# Reading a minibinder's interface with a DinB-like protein

The target, a DinB-like domain-containing protein from Paenibacillaceae: MSDPFIFNLMGTARQNIAKLMDNVAVEQRAIVPQGFNNNLHWQIGHIVTVAERLTYSLRGEPSQLPGEYMLFFNTGTKPADWTSEPPAWEDILAVMESQLIRIRDVFGERLDEGLANHNNFAGAKTFRNLLELNVAHENSHVGMINAMIRVLKQS

The starting binder, 63 residues long: MTEKRREMLIQFLKWAEKVDERISKTEDEEELVELASALDEAASLFSDGDFEELEELMEEFEN

In silico complex, binder last:
Amino acid sequence: MSDPFIFNLMGTARQNIAKLMDNVAVEQRAIVPQGFNNNLHWQIGHIVTVAERLTYSLRGEPSQLPGEYMLFFNTGTKPADWTSEPPAWEDILAVMESQLIRIRDVFGERLDEGLANHNNFAGAKTFRNLLELNVAHENSHVGMINAMIRVLKQS
Amino acid sequence: MTEKRREMLIQFLKWAEKVDERISKTEDEEELVELASALDEAASLFSDGDFEELEELMEEFEN
Repeated sequence: MSDPFIFNLMGTARQNIAKLMDNVAVEQRAIVPQGFNNNLHWQIGHIVTVAERLTYSLRGEPSQLPGEYMLFFNTGTKPADWTSEPPAWEDILAVMESQLIRIRDVFGERLDEGLANHNNFAGAKTFRNLLELNVAHENSHVGMINAMIRVLKQS
Repeated sequence: MTEKRREMLIQFLKWAEKVDERISKTEDEEELVELASALDEAASLFSDGDFEELEELMEEFEN
């Protein structure tokens, strides 16, 4: 069966993000806090976009997310450069739940499978390595989101 | 190699938890921004496999 440790870590990060977002007013979603260059809307979009890239794109599989997620939320993007409306907040939250289920279903029996292309930026050699990268990434964003919310409340 | 990466993940997660606790407690807005930046940098170092640099960063932010 799957390694429950790595999936428990991913689930915990997603639960922590959801709890933090429960305290975010609708009008705060798009505000770029002092000292940052993105907003909470970007943060949740970025989390699901990167997770999809790590778990599907680095394996050579097509993304299951609408293509606009990469356009708005990929590494290196920011709200100041947006020229249209990003995917909706509520749609992204729904992706956060469904994506984790999908990742468990696809990778649960395959964690130690080798990747076809070992020459990726991350140095990942197995599907487990890709999930390890995602765990580290999502946990850094938990703290970043917490800090952003704290700054927004002080303003 | 696999064992080293797992060890580094565990170290990173423990460190990130300490940073997050500090984020929850500090009243200093500049510190909030600095701690968020450190998390971002640490995640990049982990992703790139720059574990020596990652350990150095984490040591700087522990007391």

The site centers on the target's helix from R128 to Q154, flanked by F5 and L9 and by loops carrying G35, F36, F121 and A122. The binder meets it mainly with the first two of its three helices. All structures and binding outcomes here are computed predictions, not laboratory measurements. Each design is built on the best one so far, the baseline, and compared with it.

## 1. D20G

Q: Does the D20G variant enhance binding to the target?

A: No, predicted binding falls sharply. In the binder's first helix, D20 hydrogen-bonds to target N146, which glycine only grazes. Losing that bond probably matters, and glycine may also destabilize the helix. The baseline stays.

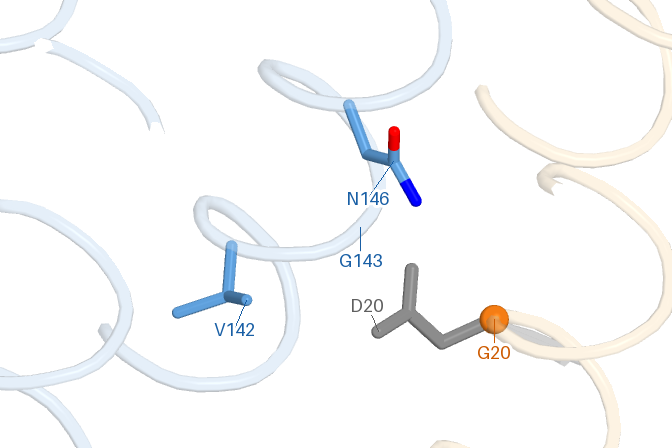
D20G near target V142, G143 and N146, with the old side chain gray, the new one orange and target residues blue. Here and below, any dashes link polar atoms that lie close in one sampled model; a bond that most other predictions lack is treated as absent in the text.

## 2. D40G

Q: What does D40G do to the interaction?

A: Nothing notable; the predicted interaction holds. D40, in the binder's second helix, rests against target M144, and glycine all but gives up that contact. A carboxylate is a poor partner for greasy methionine, so perhaps little is lost. D40 remains.

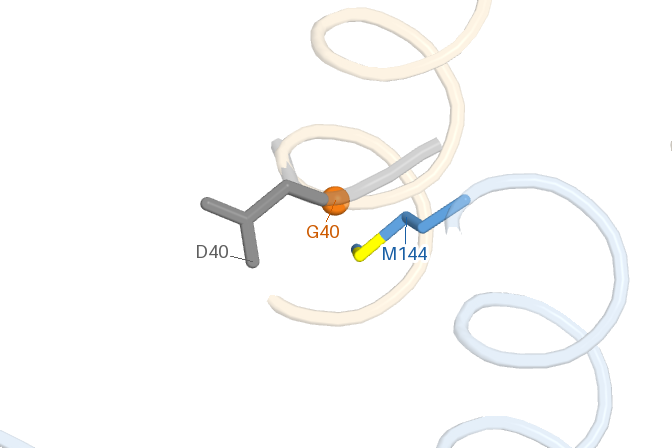
D40G beside target M144.

## 3. V33L

Q: How would V33L change engagement with the target?

A: It greatly weakens predicted engagement. Like valine, leucine at this second-helix position lies against target G35 and F36, but neighboring binder L32 loses contact with target A147. The longer side chain may be wedging the helix away from the surface. V33 stays.

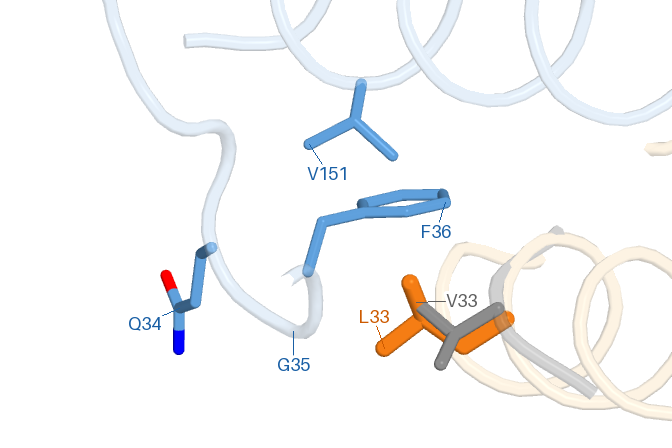
V33L with target Q34, G35, F36 and V151.

## 4. D20S

Q: Does D20S improve binding?

A: No, it is predicted to reduce binding greatly. Serine only brushes target G143 and N146, and the aspartate's hydrogen bond is gone. A new bond from the binder's L39 backbone to target S140 does not compensate. Serine is polar, but apparently too short, so the baseline stands.

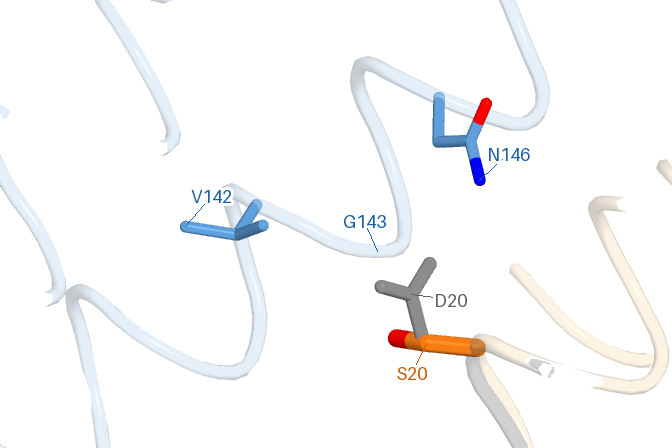
D20S near target V142, G143 and N146.

## 5. D20N and S47A

Q: What do D20N and S47A together do to the interaction?

A: They tighten it, in the prediction. Asparagine has aspartate's reach and keeps the hydrogen bond to target N146, which glycine and serine lose. In the binder's second helix, S47 only skims target F121, A122 and L133, whereas A47 makes a backbone-to-backbone hydrogen bond with A122. Alanine favors helices and may seat this segment better, though neither replacement can be credited alone. Both enter the baseline.

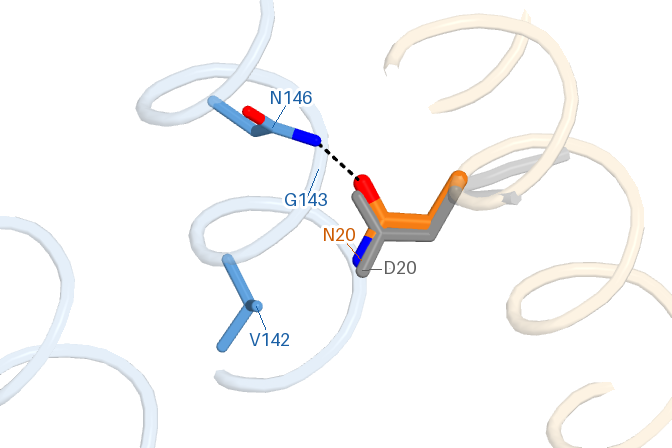
D20N near target V142, G143 and N146.

## 6. K25L and D40L

Q: How would K25L with D40L change engagement?

A: Modelled engagement becomes much weaker. Binder position 25, in the first helix, hardly meets target R150 as either residue, and L40 lies against target M144 as aspartate does. Binder R5 even gains a salt bridge to target E132, which binder F46 now also contacts. These contacts do not explain the drop or single out either replacement. Neither is kept.

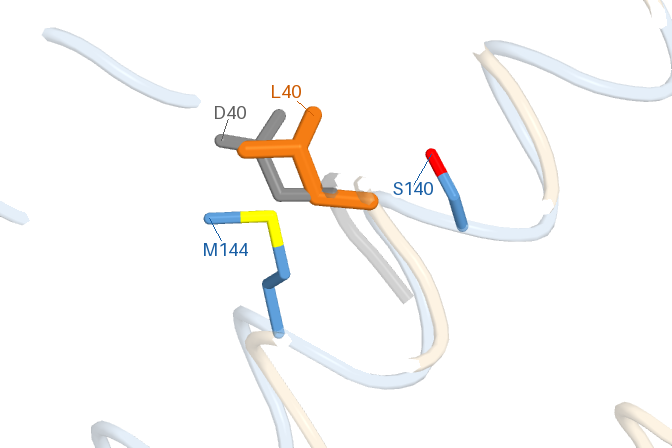
D40L with target S140 and M144.

## 7. I23F and D48L

Q: Does combining I23F and D48L enhance binding?

A: No, predicted binding is far poorer, and the binder cannot be placed reliably. In the baseline, first-helix I23 nestles against target G143, N146 and A147, its backbone hydrogen-bonded to target R150. Second-helix D48 only grazes target A122. An aromatic ring may be too bulky for isoleucine's place, but D48L could contribute too. Both are discarded.

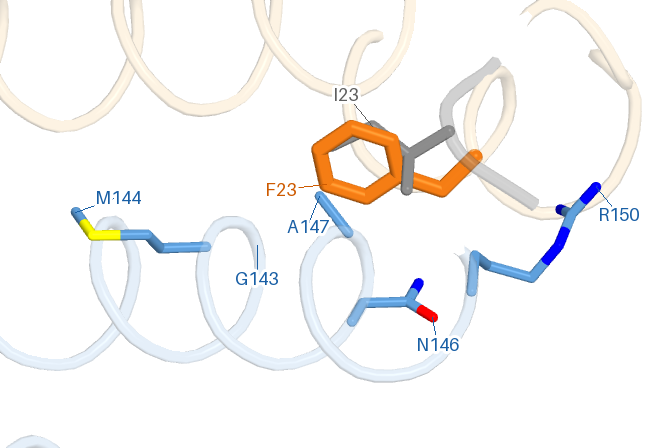
I23F with target G143, M144, N146, A147 and R150.

## 8. L39M

Q: What does L39M do to the interaction?

A: Little; predicted binding holds. From the binder's second helix, methionine covers target S140 and G143 just as leucine does, while binder F46 picks up target E132. Either nonpolar side chain seems to suit this shallow patch. The baseline keeps leucine.

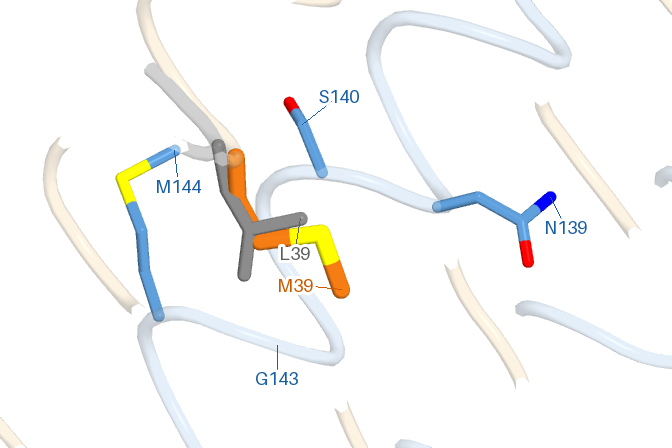
L39M with target N139, S140, G143 and M144.

## 9. R5A and S24A

Q: How would R5A with S24A change engagement?

A: It weakens predicted engagement severely, leaving no trustworthy bound arrangement. In the baseline, binder R5 hydrogen-bonds to the backbone of target A122 and leans on target N129 and E132. Binder S24 bonds to target N146 and, through its backbone, to R150. Alanine's side chain cannot hydrogen-bond, so the first helix plausibly loses a tether at each end, though their separate worth is unknown. R5 and S24 stay.

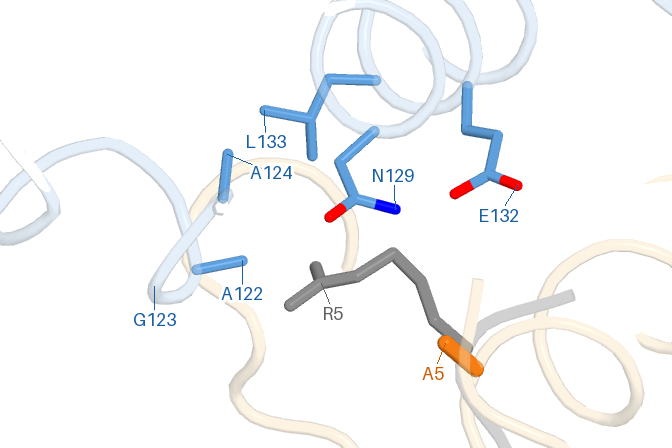
R5A, laid onto the earlier design's pose, with target A122, N129, E132 and L133.

## 10. E3L

Q: Does the E3L variant bind better?

A: No, predicted binding is essentially unaltered. Near the start of the binder's first helix, neither glutamate nor leucine keeps a lasting contact with the target, so the added hydrophobicity has no evident partner. Elsewhere, the binder's L39 backbone gains a hydrogen bond to target S140. The baseline is unchanged.

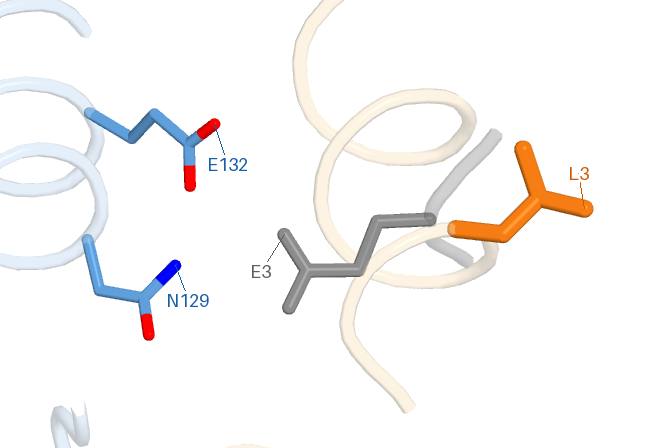
E3L with target N129 and E132.

## 11. I23F and G49S

Q: What does I23F paired with G49S do to the interaction?

A: It loosens the predicted interaction drastically, and the binder's placement becomes uncertain. G49 lies in a binder loop with no regular target contact, while I23 fits against target G143, N146 and A147. Phenylalanine is common to this design and design 7, which points toward crowding at position 23, although losing a loop glycine could also strain the fold. Neither replacement is carried forward.

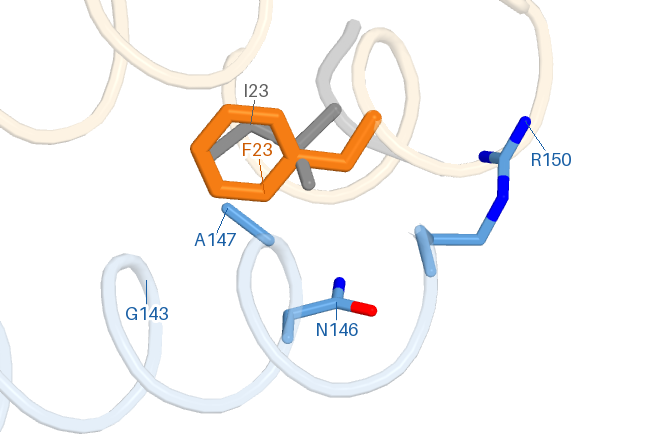
I23F with target G143, N146, A147 and R150.

## 12. E3K

Q: How would E3K change engagement?

A: It leaves computed engagement about the same. Lysine reverses the charge but, like glutamate and leucine, finds no consistent partner on the target. This binder position seems to lie outside the working interface, and E3 remains.

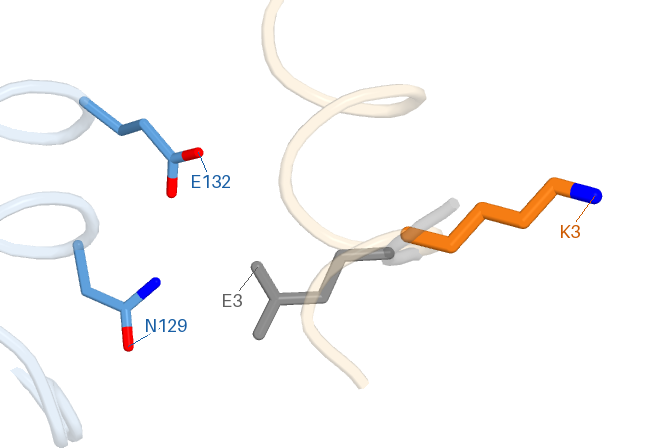
E3K with target N129 and E132.

## 13. A43Y

Q: Does A43Y enhance binding?

A: Yes, it enhances predicted binding. In the binder's second helix, A43 scarcely reaches target A136 and S140. Tyrosine settles against target A136 and H137, probably filling space that alanine leaves empty and offering the histidine an aromatic neighbor. Binder L9 loses contact with target V135, yet the balance is favorable. Y43 joins the baseline.

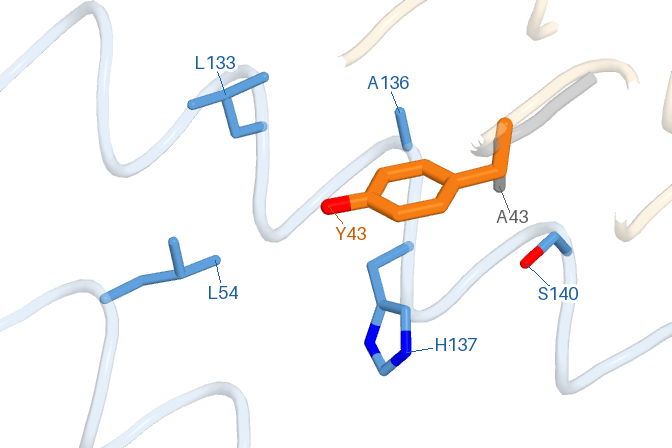
A43Y with target L133, A136, H137 and S140.

## 14. T2D

Q: What does T2D do to the interaction?

A: Nothing notable in the prediction. At the tip of the binder's first helix, threonine has no stable target contact, while aspartate hydrogen-bonds to target N129. Binder R5 loses its contact with that same asparagine, and binder V33 gains one with target F36. The changes may simply cancel. T2 stays.

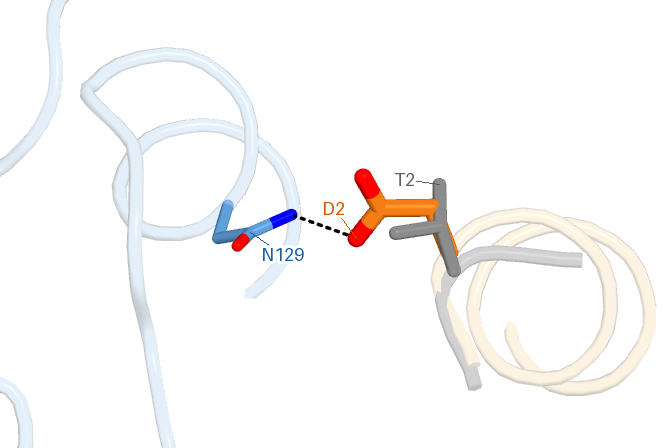
T2D beside target N129.

## 15. E29K and E53K

Q: How would E29K with E53K change engagement?

A: Predicted engagement hardly moves. Second-helix K29 rests on target V151 as glutamate does, presumably through the hydrocarbon stem both share. Third-helix position 53 stays clear of the target either way. Binder V33 gains target F36, while binder R5 and R6 lose their contacts with target N129 and F5, respectively. The baseline keeps both glutamates.

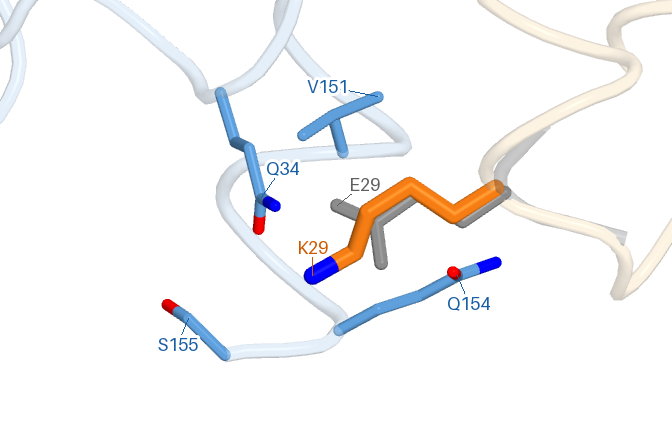
E29K with target Q34, V151, Q154 and S155.

## 16. E27D

Q: Does E27D improve binding?

A: No, modelled binding is about equal. In the loop after the binder's first helix, E27 only skims target R150 and Q154. Aspartate forms a salt bridge with R150 and a backbone hydrogen bond to Q154, and binder V33 gains target F36. Polar bonds at the rim compete with water, which may explain the lack of benefit. E27 remains.

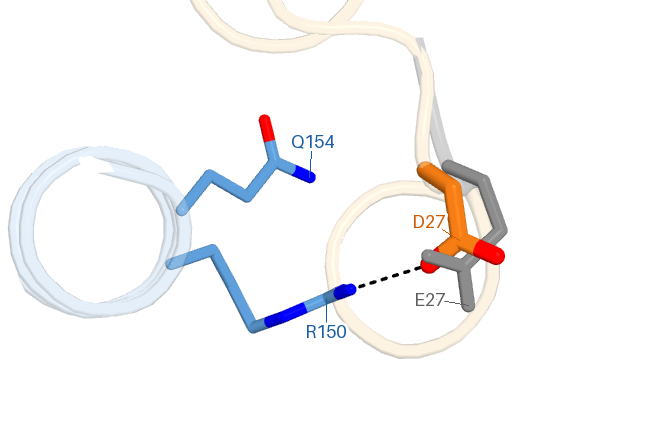
E27D with target R150 and Q154.

## 17. D50E

Q: What does D50E do to the interaction?

A: The predicted interaction holds. This replacement, in the loop before the binder's third helix, lengthens the side chain and preserves its charge. Neither residue engages the target consistently, and the baseline keeps D50.

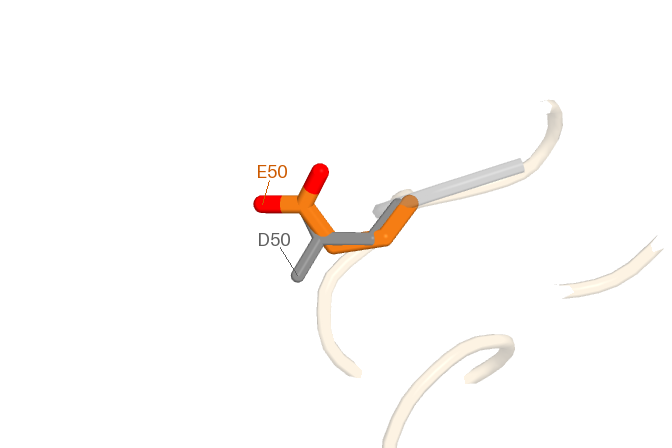
D50E, with no target residue close enough to be drawn.

## 18. D28S

Q: How would D28S change engagement?

A: It leaves predicted engagement much as it is. Serine removes a charge from the loop between the binder's first two helices, but neither it nor aspartate has a lasting target partner. D28 is retained.

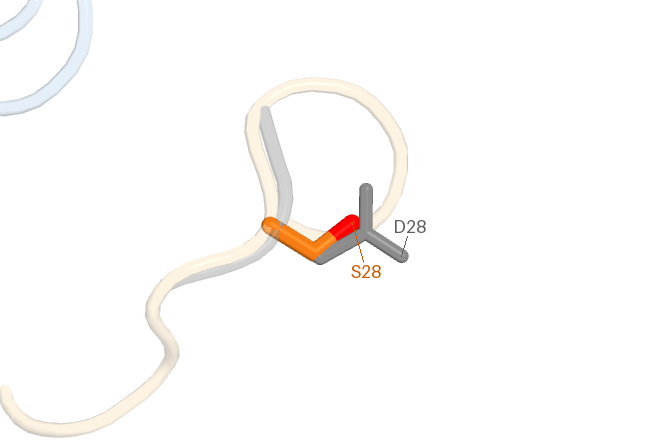
D28S, with no target residue close enough to be drawn.

## What the predictions favor

The best design overall is design 13, carrying D20N, S47A and A43Y: MTEKRREMLIQFLKWAEKVNERISKTEDEEELVELASALDEAYSLFADGDFEELEELMEEFEN

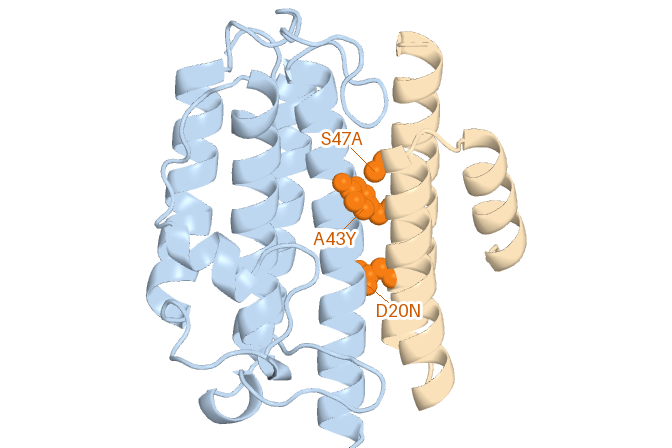
The final complex, with the target pale blue, the binder pale orange and side chains that differ from the start as orange spheres.

This design is predicted to bind better than the start, with a confidently modelled interface. Along the binder's first helix, the predictions favor a side chain at 20 that can reach and hydrogen-bond to target N146, such as aspartate or asparagine, with aliphatic I23 beside target G143 and A147. They favor retaining polar R5 and S24, tested only together. Binder L9, F12 and L13 supply nonpolar contact around target V135 and A136, though they are never varied.

Along the second helix, they favor compact valine at 33, leucine or methionine at 39, and tyrosine at 43 against target A136 and H137. Binder A47, adopted alongside N20, ends up against target F121. Changes at binder positions 2, 3, 27, 28, 29, 50 and 53 bring little, even when they add polar bonds.

The predictions argue against glycine or serine at 20, leucine at 33, the K25L and D40L pair, and probably phenylalanine at 23. Extra bulk appears to help where the target leaves room, as at binder position 43, and to hurt where the fit is already close.